# A minibinder against cobalt-precorrin-8 methylmutase

The target is cobalt-precorrin-8 methylmutase from *Synechocystis* sp.

Target sequence: MIPLEHPILLESFAHIDRSVGPHNLSSQEYAIARRVIHSTADFDFLHLLRFAPDLPQAEFDPDLPEHQAIARGIESLRHGQTIVVDVNMVKQGIQGLVQRTFNNPIQTAIDFATIADPGKTRTETGMDRCIAQFPEAIYVIGNAPTALLTLCQAIAAGKAKPALVIGVPVGFIGVLEAKKALSLLPCPQIRVEGNKGGSPVAAGIVNALLMLAWREG

Starting binder sequence: GLTKEEIASEVLFGDDIDKLEEELQEVFDEVAGDKEKLFEFIETLKKARVLASEFDAEHEDDPNADEYEKRAIRFFKIYEKILESVLFANQ

Modelled complex:
């Protein structure tokens, strides 16, 4: 039986563990952070990941679904929930492990739109169409802040109730605004603070969740 | 050159990504027997992927955006092949 995790991945994890040392993340949070660091070679992600909303006058309740993002992600993946990704580079990063674990359907938002609607990006247009068909899917935004903002607007309007939102777009234009919008929604979410993100980060988070779901299930 | 910037530039804008694959395989062959150099090479490839992904995301409206994504995906497959070669080199 071929192992699901490559030995070089395990060796990389050992290097990361020695470099990080003590930390305040839970074991599951650290499993996610470690895989993101592995995928990017960037230790900044240890302190940039967020696993809950930043509600300004938040009545923190650890039993609320939005405070259980990892558990909700694990449950949804284990039950075969659809994964909607914004771009195909995210799909390429996760499809190998998805196929070998729970075989979740993967839908790529940009493939739902050959041509952008007037005044929208192509990923924004495709995301609208995915939301209409898969309102409860796991949403993984690795590139496009406009796709994330569209999803946030749909959640606020009651048109979507994702099982989990992984909101890790990258860049300097619109990224902070989209991440802020997500941070203020009471939905299960994993995001990265600041301008860092991207499809390697998005895939790392999903793949860590898949392994947590597989081992703990 | 083998900096993360040079690799990312060749991925996105180079004339021949198959030639890049051959060059990276040659570097792997040179460093495969030296654990620290191999680690540094793999870390450089990871960072090059991040740079290529960042460029692709920042240029979503570029007329060549689909090509940048195809090239980044091709590079990810090259990276995966190199990781498989690391497995066999450790036998």
């Amino acid at each position: 039986m071929i192992p699901l995790e490559h030995p070089i991945l395990l060796e990389s994890f050992a290097h990361i563990d020695r470099s990080v040392g003590p930390h305040n993340l839970s074991s599951q949070e650290y499993a996610i952070a470690r895989r993101v660091i592995h995928s990017t070679a960037d230790f900044d992600f240890l302190h940039l990941l967020r696993f809950a909303p930043d509600l300004p006058q938040a009545e923190f309740d650890p039993d609320l679904p939005e405070h259980q993002a990892i558990a909700r992600g694990i449950e949804s993946l284990r039950h075969g929930q659809t994964i909607v990704v914004d771009v195909n580079m995210v799909k390429q990063g996760i499809q190998g492990l998805v196929q070998r674990t729970f075989n979740n359907p993967i839908q790529t938002a940009i493939d739902f739109a050959t041509i952008a609607d007037p005044g929208k990006t192509r990923t924004e247009t495709g995301m609208d169409r995915c939301i209409a068909q898969f309102p409860e899917a796991i949403y993984v935004i690795g590139n496009a802040p406009t796709a994330l903002l569209t999803l946030c607007q749909a959640i606020a309007a009651g048109k979507a109730k994702p099982a989990l939102v992984i909101g890790v777009p990258v860049g300097f234009i619109g990224v902070l605004e989209a991440k802020k919008a997500l941070s203020l929604l009471p939905c299960p979410q994993i995001r990265v603070e600041g301008n860092k993100g991207g499809s390697p980060v998005a895939a790392g988070i999903v793949n860590a969740l898949l392994m947590l779901a597989w081992r703990e299930g | 050159g083998l900096t993360k910037e040079e690799i990312a530039s060749e991925v996105l804008f180079g004339d021949d990504i198959d030639k890049l694959e051959e060059e990276l395989q040659e570097v792997f062959d040179e460093v495969a027997g030296d654990k620290e150099k191999l680690f540094e090479f793999i870390e450089t490839l990871k960072k090059a992927r991040v740079l290529a992904s960042e460029f692709d995301a920042e240029h979503e409206d570029d007329p060549n955006a689909d090509e940048y994504e195809k090239r980044a995906i091709r590079f990810f497959k090259i990276y995966e092949k190199i990781l498989e070669s690391v497995l066999f080199a450790n036998q």

All structures and binding outcomes described here are computed predictions, not measurements.

## Helices 3 and 4 at the interface

The first trial introduces Lys47→Met, Ser53→Thr and Leu87→Asn. This variant is predicted to bind far less strongly than the starting binder, which remains the working design. Originally, Lys47 rests against target Ala41, Ser53 hydrogen-bonds to target Ser199, and Leu87 covers target His6 and Pro7. The variant cannot be placed reliably, so its contacts offer no explanation.

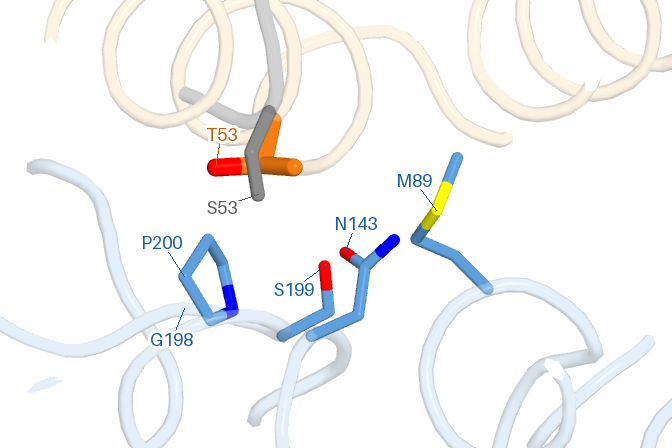
Ser53→Thr near target Asn143, Ser199 and Pro200, with the old side chain gray, the new one orange and target residues blue. Here and below, any dashes link polar atoms that lie close in one sampled model; a bond that most other predictions lack is treated as absent in the text.

The Phe76→Asn and Glu84→Thr mutant is expected to bind slightly more avidly, and becomes the working design. Phe76 in helix 4 lies against target Gln92 and Gly93, whereas Asn76 hydrogen-bonds to Gln92, as binder Glu80 now does too. Position 84 makes no lasting contact either way, so polar pairing with the glutamine may explain the gain.

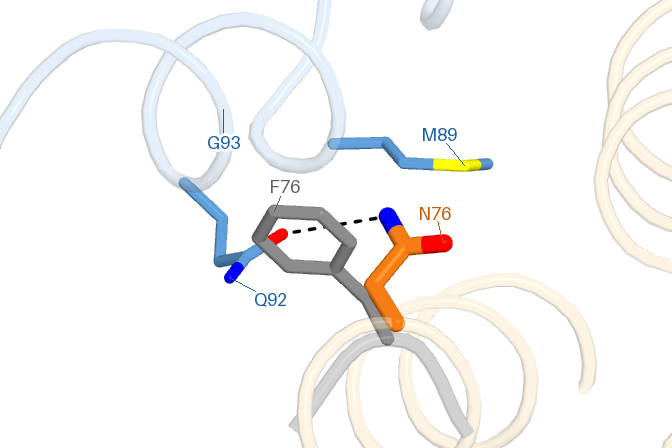
Phe76→Asn beside target Met89, Gln92 and Gly93.

The binder with Lys46→Thr and Lys47→Met is predicted to underperform the working design by a wide margin. Lys46 in helix 3 hydrogen-bonds to the backbone of target His38, while threonine lies against target Ser39 and Thr40. Met47 preserves the contact with target Ala41, but binder Glu69 loses its bond to the backbone of target Met89. Either replacement could be responsible.

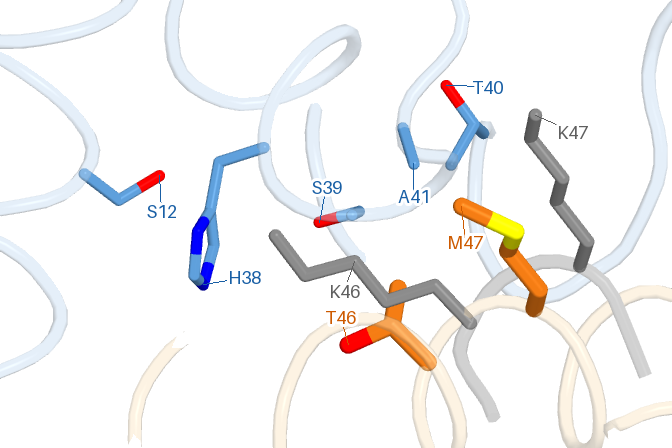
Lys46→Thr and Lys47→Met beside target His38, Ser39, Thr40 and Ala41.

If the binder is given Glu58→Asn and Asn76→Phe, it is expected to bind worse. Position 58 only grazes the target loop around Gly171 in either form. Phe76 regains its packing, but the hydrogen bonds from binder positions 76 and 80 to target Gln92 disappear, which plausibly accounts for the decline.

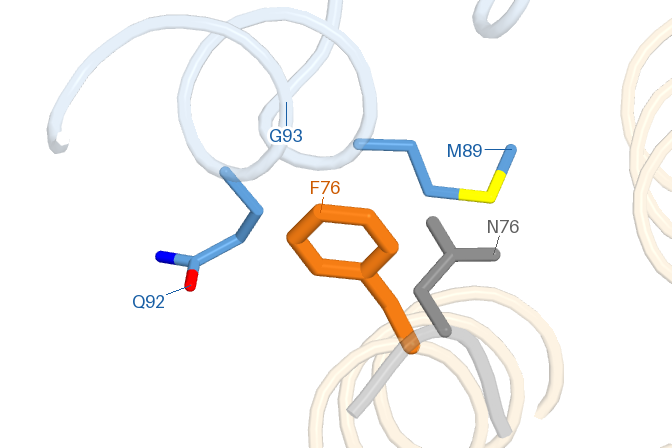
Asn76→Phe beside target Met89, Gln92 and Gly93.

Under Glu69→Leu, the modelled interface becomes far weaker. Glu69 in helix 4 hydrogen-bonds to the backbone of target Asn88 and Met89, which a leucine side chain cannot do. The variant has no dependable bound position, suggesting that this carboxylate anchors the helix.

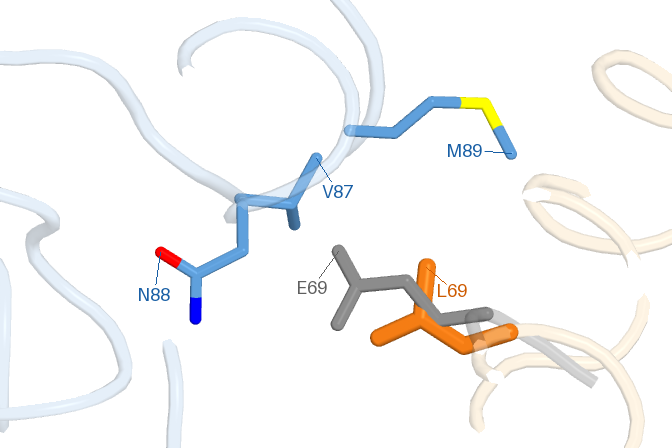
Glu69→Leu beside target Val87, Asn88 and Met89.

## The target surface around His38 and Ile8

The Thr3→Ser, Glu43→Lys and Lys46→Tyr variant is predicted to bind much less strongly. In the working design, Thr3 has no stable partner, Glu43 brushes target Ala41, and Lys46 engages target His38 and Ala41. Charge reversal or a bulky ring might disturb this patch, but the new complex is too uncertain to tell.

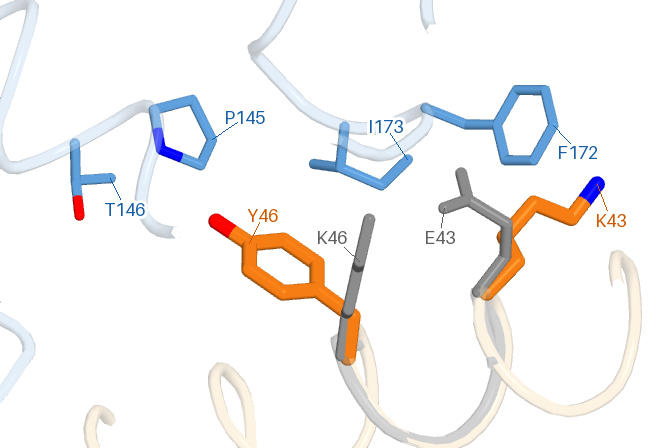
Lys46→Tyr and Glu43→Lys, with the old binder superimposed on the new pose, near target Pro145, Thr146, Phe172 and Ile173.

The Ala48→Val and Leu83→Phe mutant is expected to bind about as well as the working design, and is not kept. Position 48 stays out of the interface. Leu83 only skims target Ile8, whereas the larger phenylalanine meets both Ile8 and target His38. Hydrogen bonds rearrange elsewhere, and the added packing brings no net benefit.

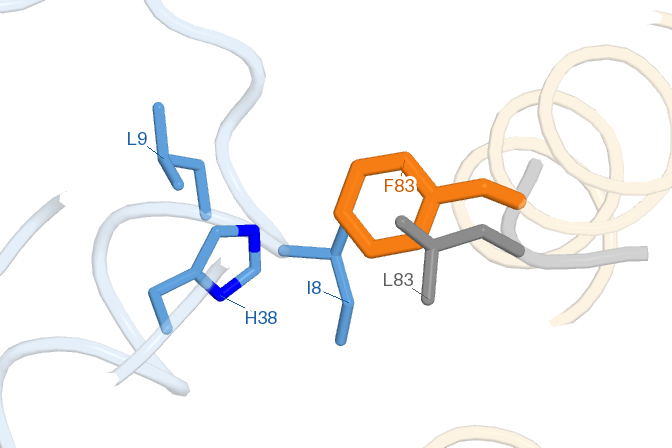
Leu83→Phe beside target Ile8, Leu9 and His38.

The binder with Lys46→Ala is predicted to outbind the working design, and succeeds it. Alanine gives up target His38 and Ala41 to sit against Thr40, while binder Phe39 gains target Glu11 and Ser12, and binder Ile42 reaches target Ile8. A small side chain probably lets helix 3 settle more snugly. The His38 bond thus appears dispensable, and its loss alone is unlikely to explain the earlier threonine result.

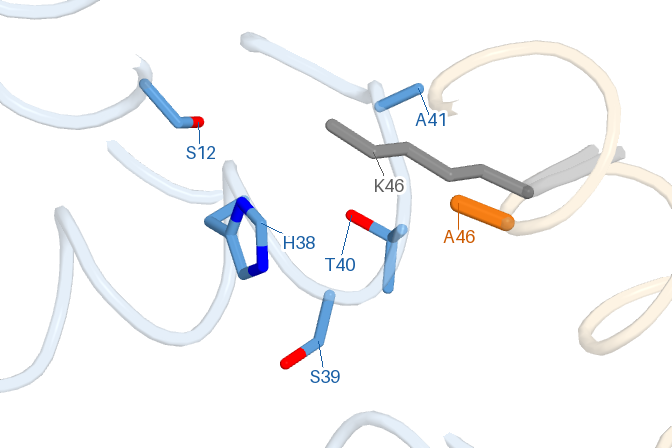
Lys46→Ala beside target His38, Ser39, Thr40 and Ala41.

Given Phe39→Asn, the binder is expected to bind far worse. The ring of Phe39 spans target Ile8, Glu11 and Ser12, whereas asparagine scarcely reaches target His15. The new contacts of binder Ile42 and Ala46 also vanish, so a broad hydrophobic side chain seems to seat this end of helix 3.

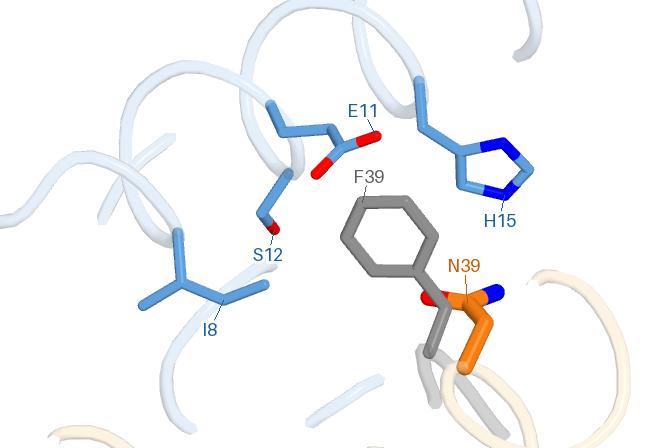
Phe39→Asn beside target Ile8, Glu11, Ser12 and His15.

## The target surface between Met89 and Pro200

Under Asn76→Trp, Lys77→Gln and Leu87→Ser, the modelled interface becomes stronger, and all three replacements are carried forward. Trp76 trades a hydrogen bond to target Gln92 for packing across target Met89, Gln92, Gly93, Ser199, Pro200 and Ala203. Gln77 hydrogen-bonds to Gln92, which lysine merely touches, and Ser87 releases target His6 and Pro7. The ring may fill a largely nonpolar surface while its neighbour takes over the polar role, although neither effect is isolated.

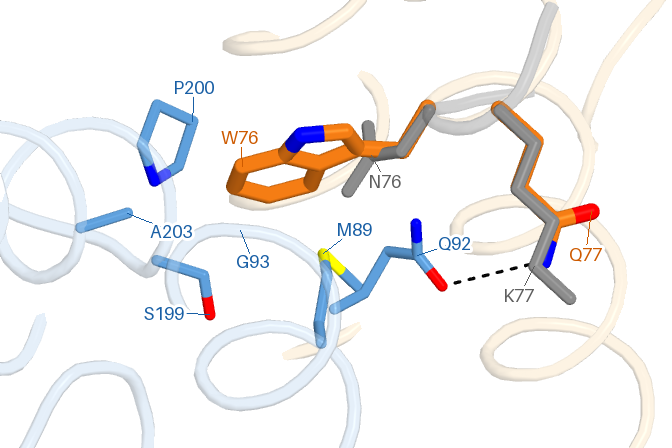
Asn76→Trp and Lys77→Gln among target Met89, Gln92, Ser199 and Pro200.

The Trp76→Ser and Leu83→Tyr variant is predicted to bind far less strongly. Of tryptophan's broad footprint, serine retains only a faint contact with target Met89. Tyr83 keeps target Ile8 and adds hydrogen bonds to target His38 and the Leu9 backbone, making the missing ring at position 76 the likelier cause.

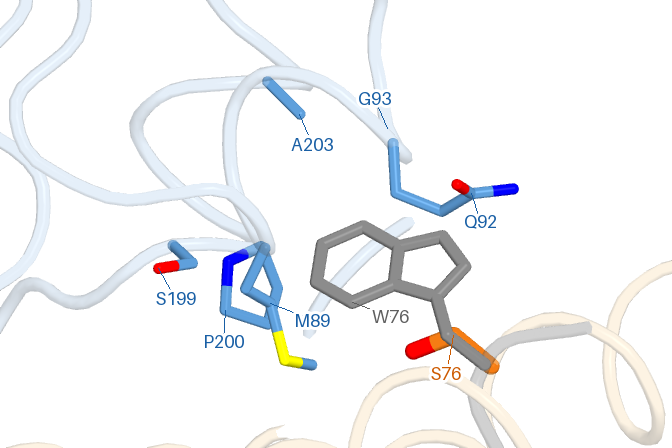
Trp76→Ser among target Met89, Gln92, Pro200 and Ala203.

The Thr84→Glu mutant is expected to bind much as the working design does, and threonine stays. Both side chains lean on target His6. This indifference suggests that the second trial's gain comes from position 76, although the surrounding sequence now differs.

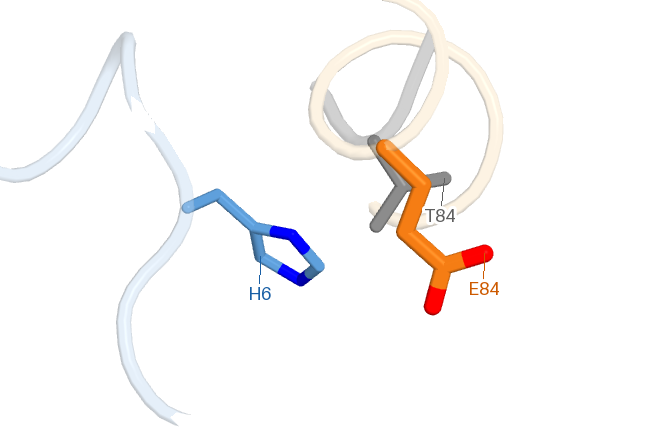
Thr84→Glu beside target His6.

The binder with Ile73→Val and Trp76→Tyr is predicted to outbind the working design slightly, and takes its place. Valine keeps isoleucine's contacts with target Asn88, Met89 and Gln92. Tyrosine lets go of target Gly93 and Ala203 but holds the rest of tryptophan's footprint. Binder Ser53 gains hydrogen bonds to target Asn143, so the smaller pair may allow helix 3 to adjust.

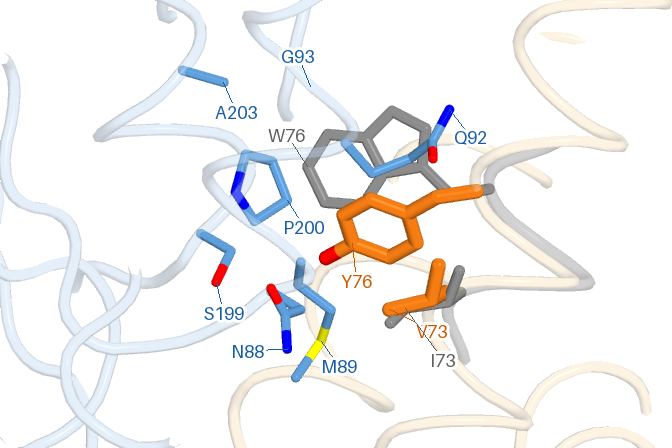
Trp76→Tyr and Ile73→Val among target Asn88, Met89, Gln92 and Pro200.

If the binder receives Arg49→Met, Tyr76→Phe and Glu80→Gln, it is expected to bind about the same, and the working design stands. Met49 loses arginine's bond to the backbone of target Ser39 but adds packing against target Met89. Phe76 still covers target Met89 and Gln92, and Gln80 bonds to the Gln92 backbone as well as its side chain. Gains and losses may cancel.

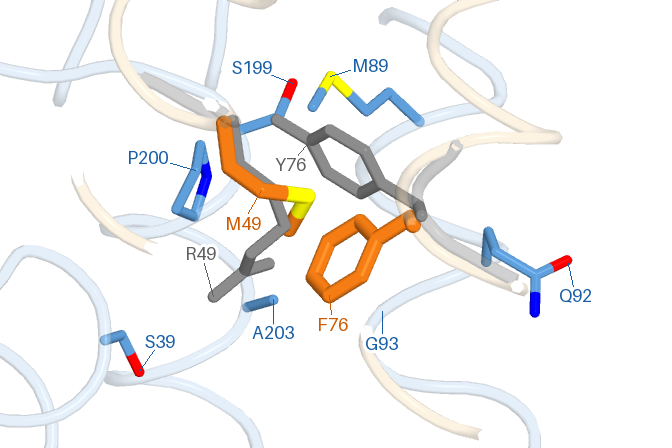
Tyr76→Phe and Arg49→Met among target Ser39, Met89, Gln92 and Pro200.

## The rim near target Thr121 and His6

Under Asp61→Thr, the modelled interface becomes neither appreciably stronger nor weaker, and aspartate is retained. This loop residue only brushes target Thr121, and threonine finds no consistent partner, so the position probably contributes little.

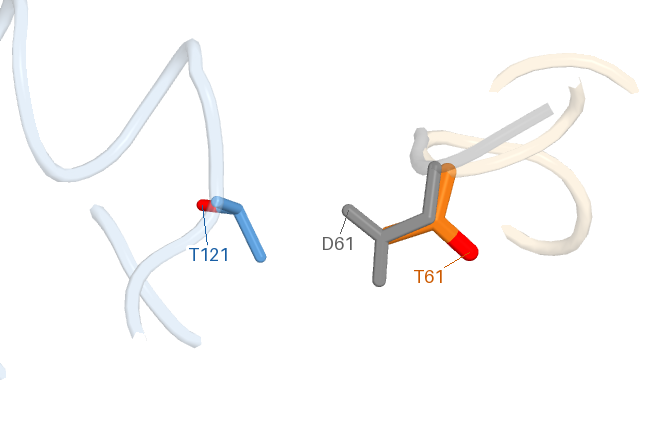
Asp61→Thr near target Thr121.

The Leu83→Ile variant is predicted to bind about as strongly as the working design, and is not adopted. Both isomers touch target Ile8, and isoleucine also reaches target His6. As with phenylalanine earlier, the site seems to accept differing hydrophobic shapes.

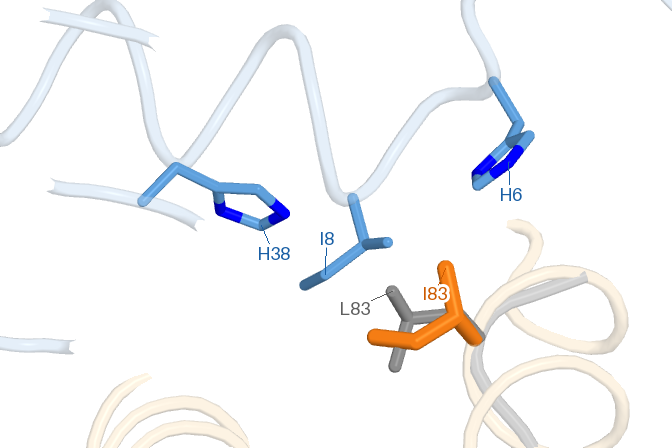
Leu83→Ile beside target His6, Ile8 and His38.

## The interface as a whole

The best design carries Lys46→Ala, Ile73→Val, Phe76→Tyr, Lys77→Gln, Glu84→Thr and Leu87→Ser, and is predicted to bind far better than the starting binder.

Final sequence: GLTKEEIASEVLFGDDIDKLEEELQEVFDEVAGDKEKLFEFIETLAKARVLASEFDAEHEDDPNADEYEKRAVRFYQIYEKILTSVSFANQ

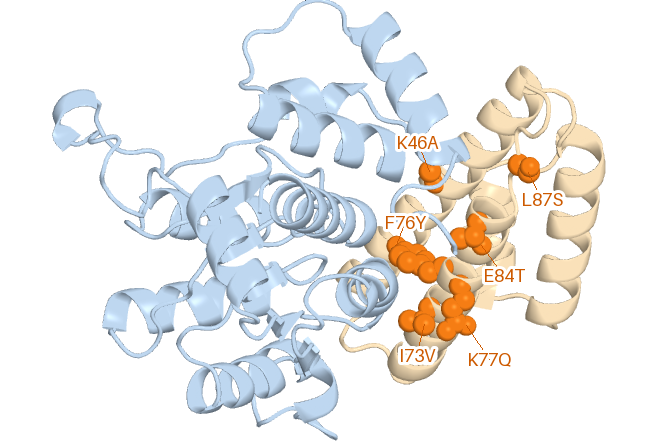
The final complex, with the target pale blue, the binder pale orange and side chains that differ from the start as orange spheres.

The predictions favor a binder whose helix 3 lays a large hydrophobic side chain, Phe39, against target Ile8, Glu11 and Ser12, and places a small one, Ala46, beside target Thr40. On helix 4 they favor Glu69, bonded to the target backbone at Asn88. Single replacements support each of these preferences.

Combined replacements point to an aromatic ring at binder position 76, between target Met89 and Pro200, provided that neighbours such as Gln77 and Glu80 hydrogen-bond to target Gln92. Binder positions 61, 83 and 84 appear more tolerant. The changes to avoid are a small polar residue at 39, a nonpolar one at 69 and, probably, serine at 76. Threonine or tyrosine at 46 and methionine at 47 also warrant caution, although each is tested only alongside other replacements.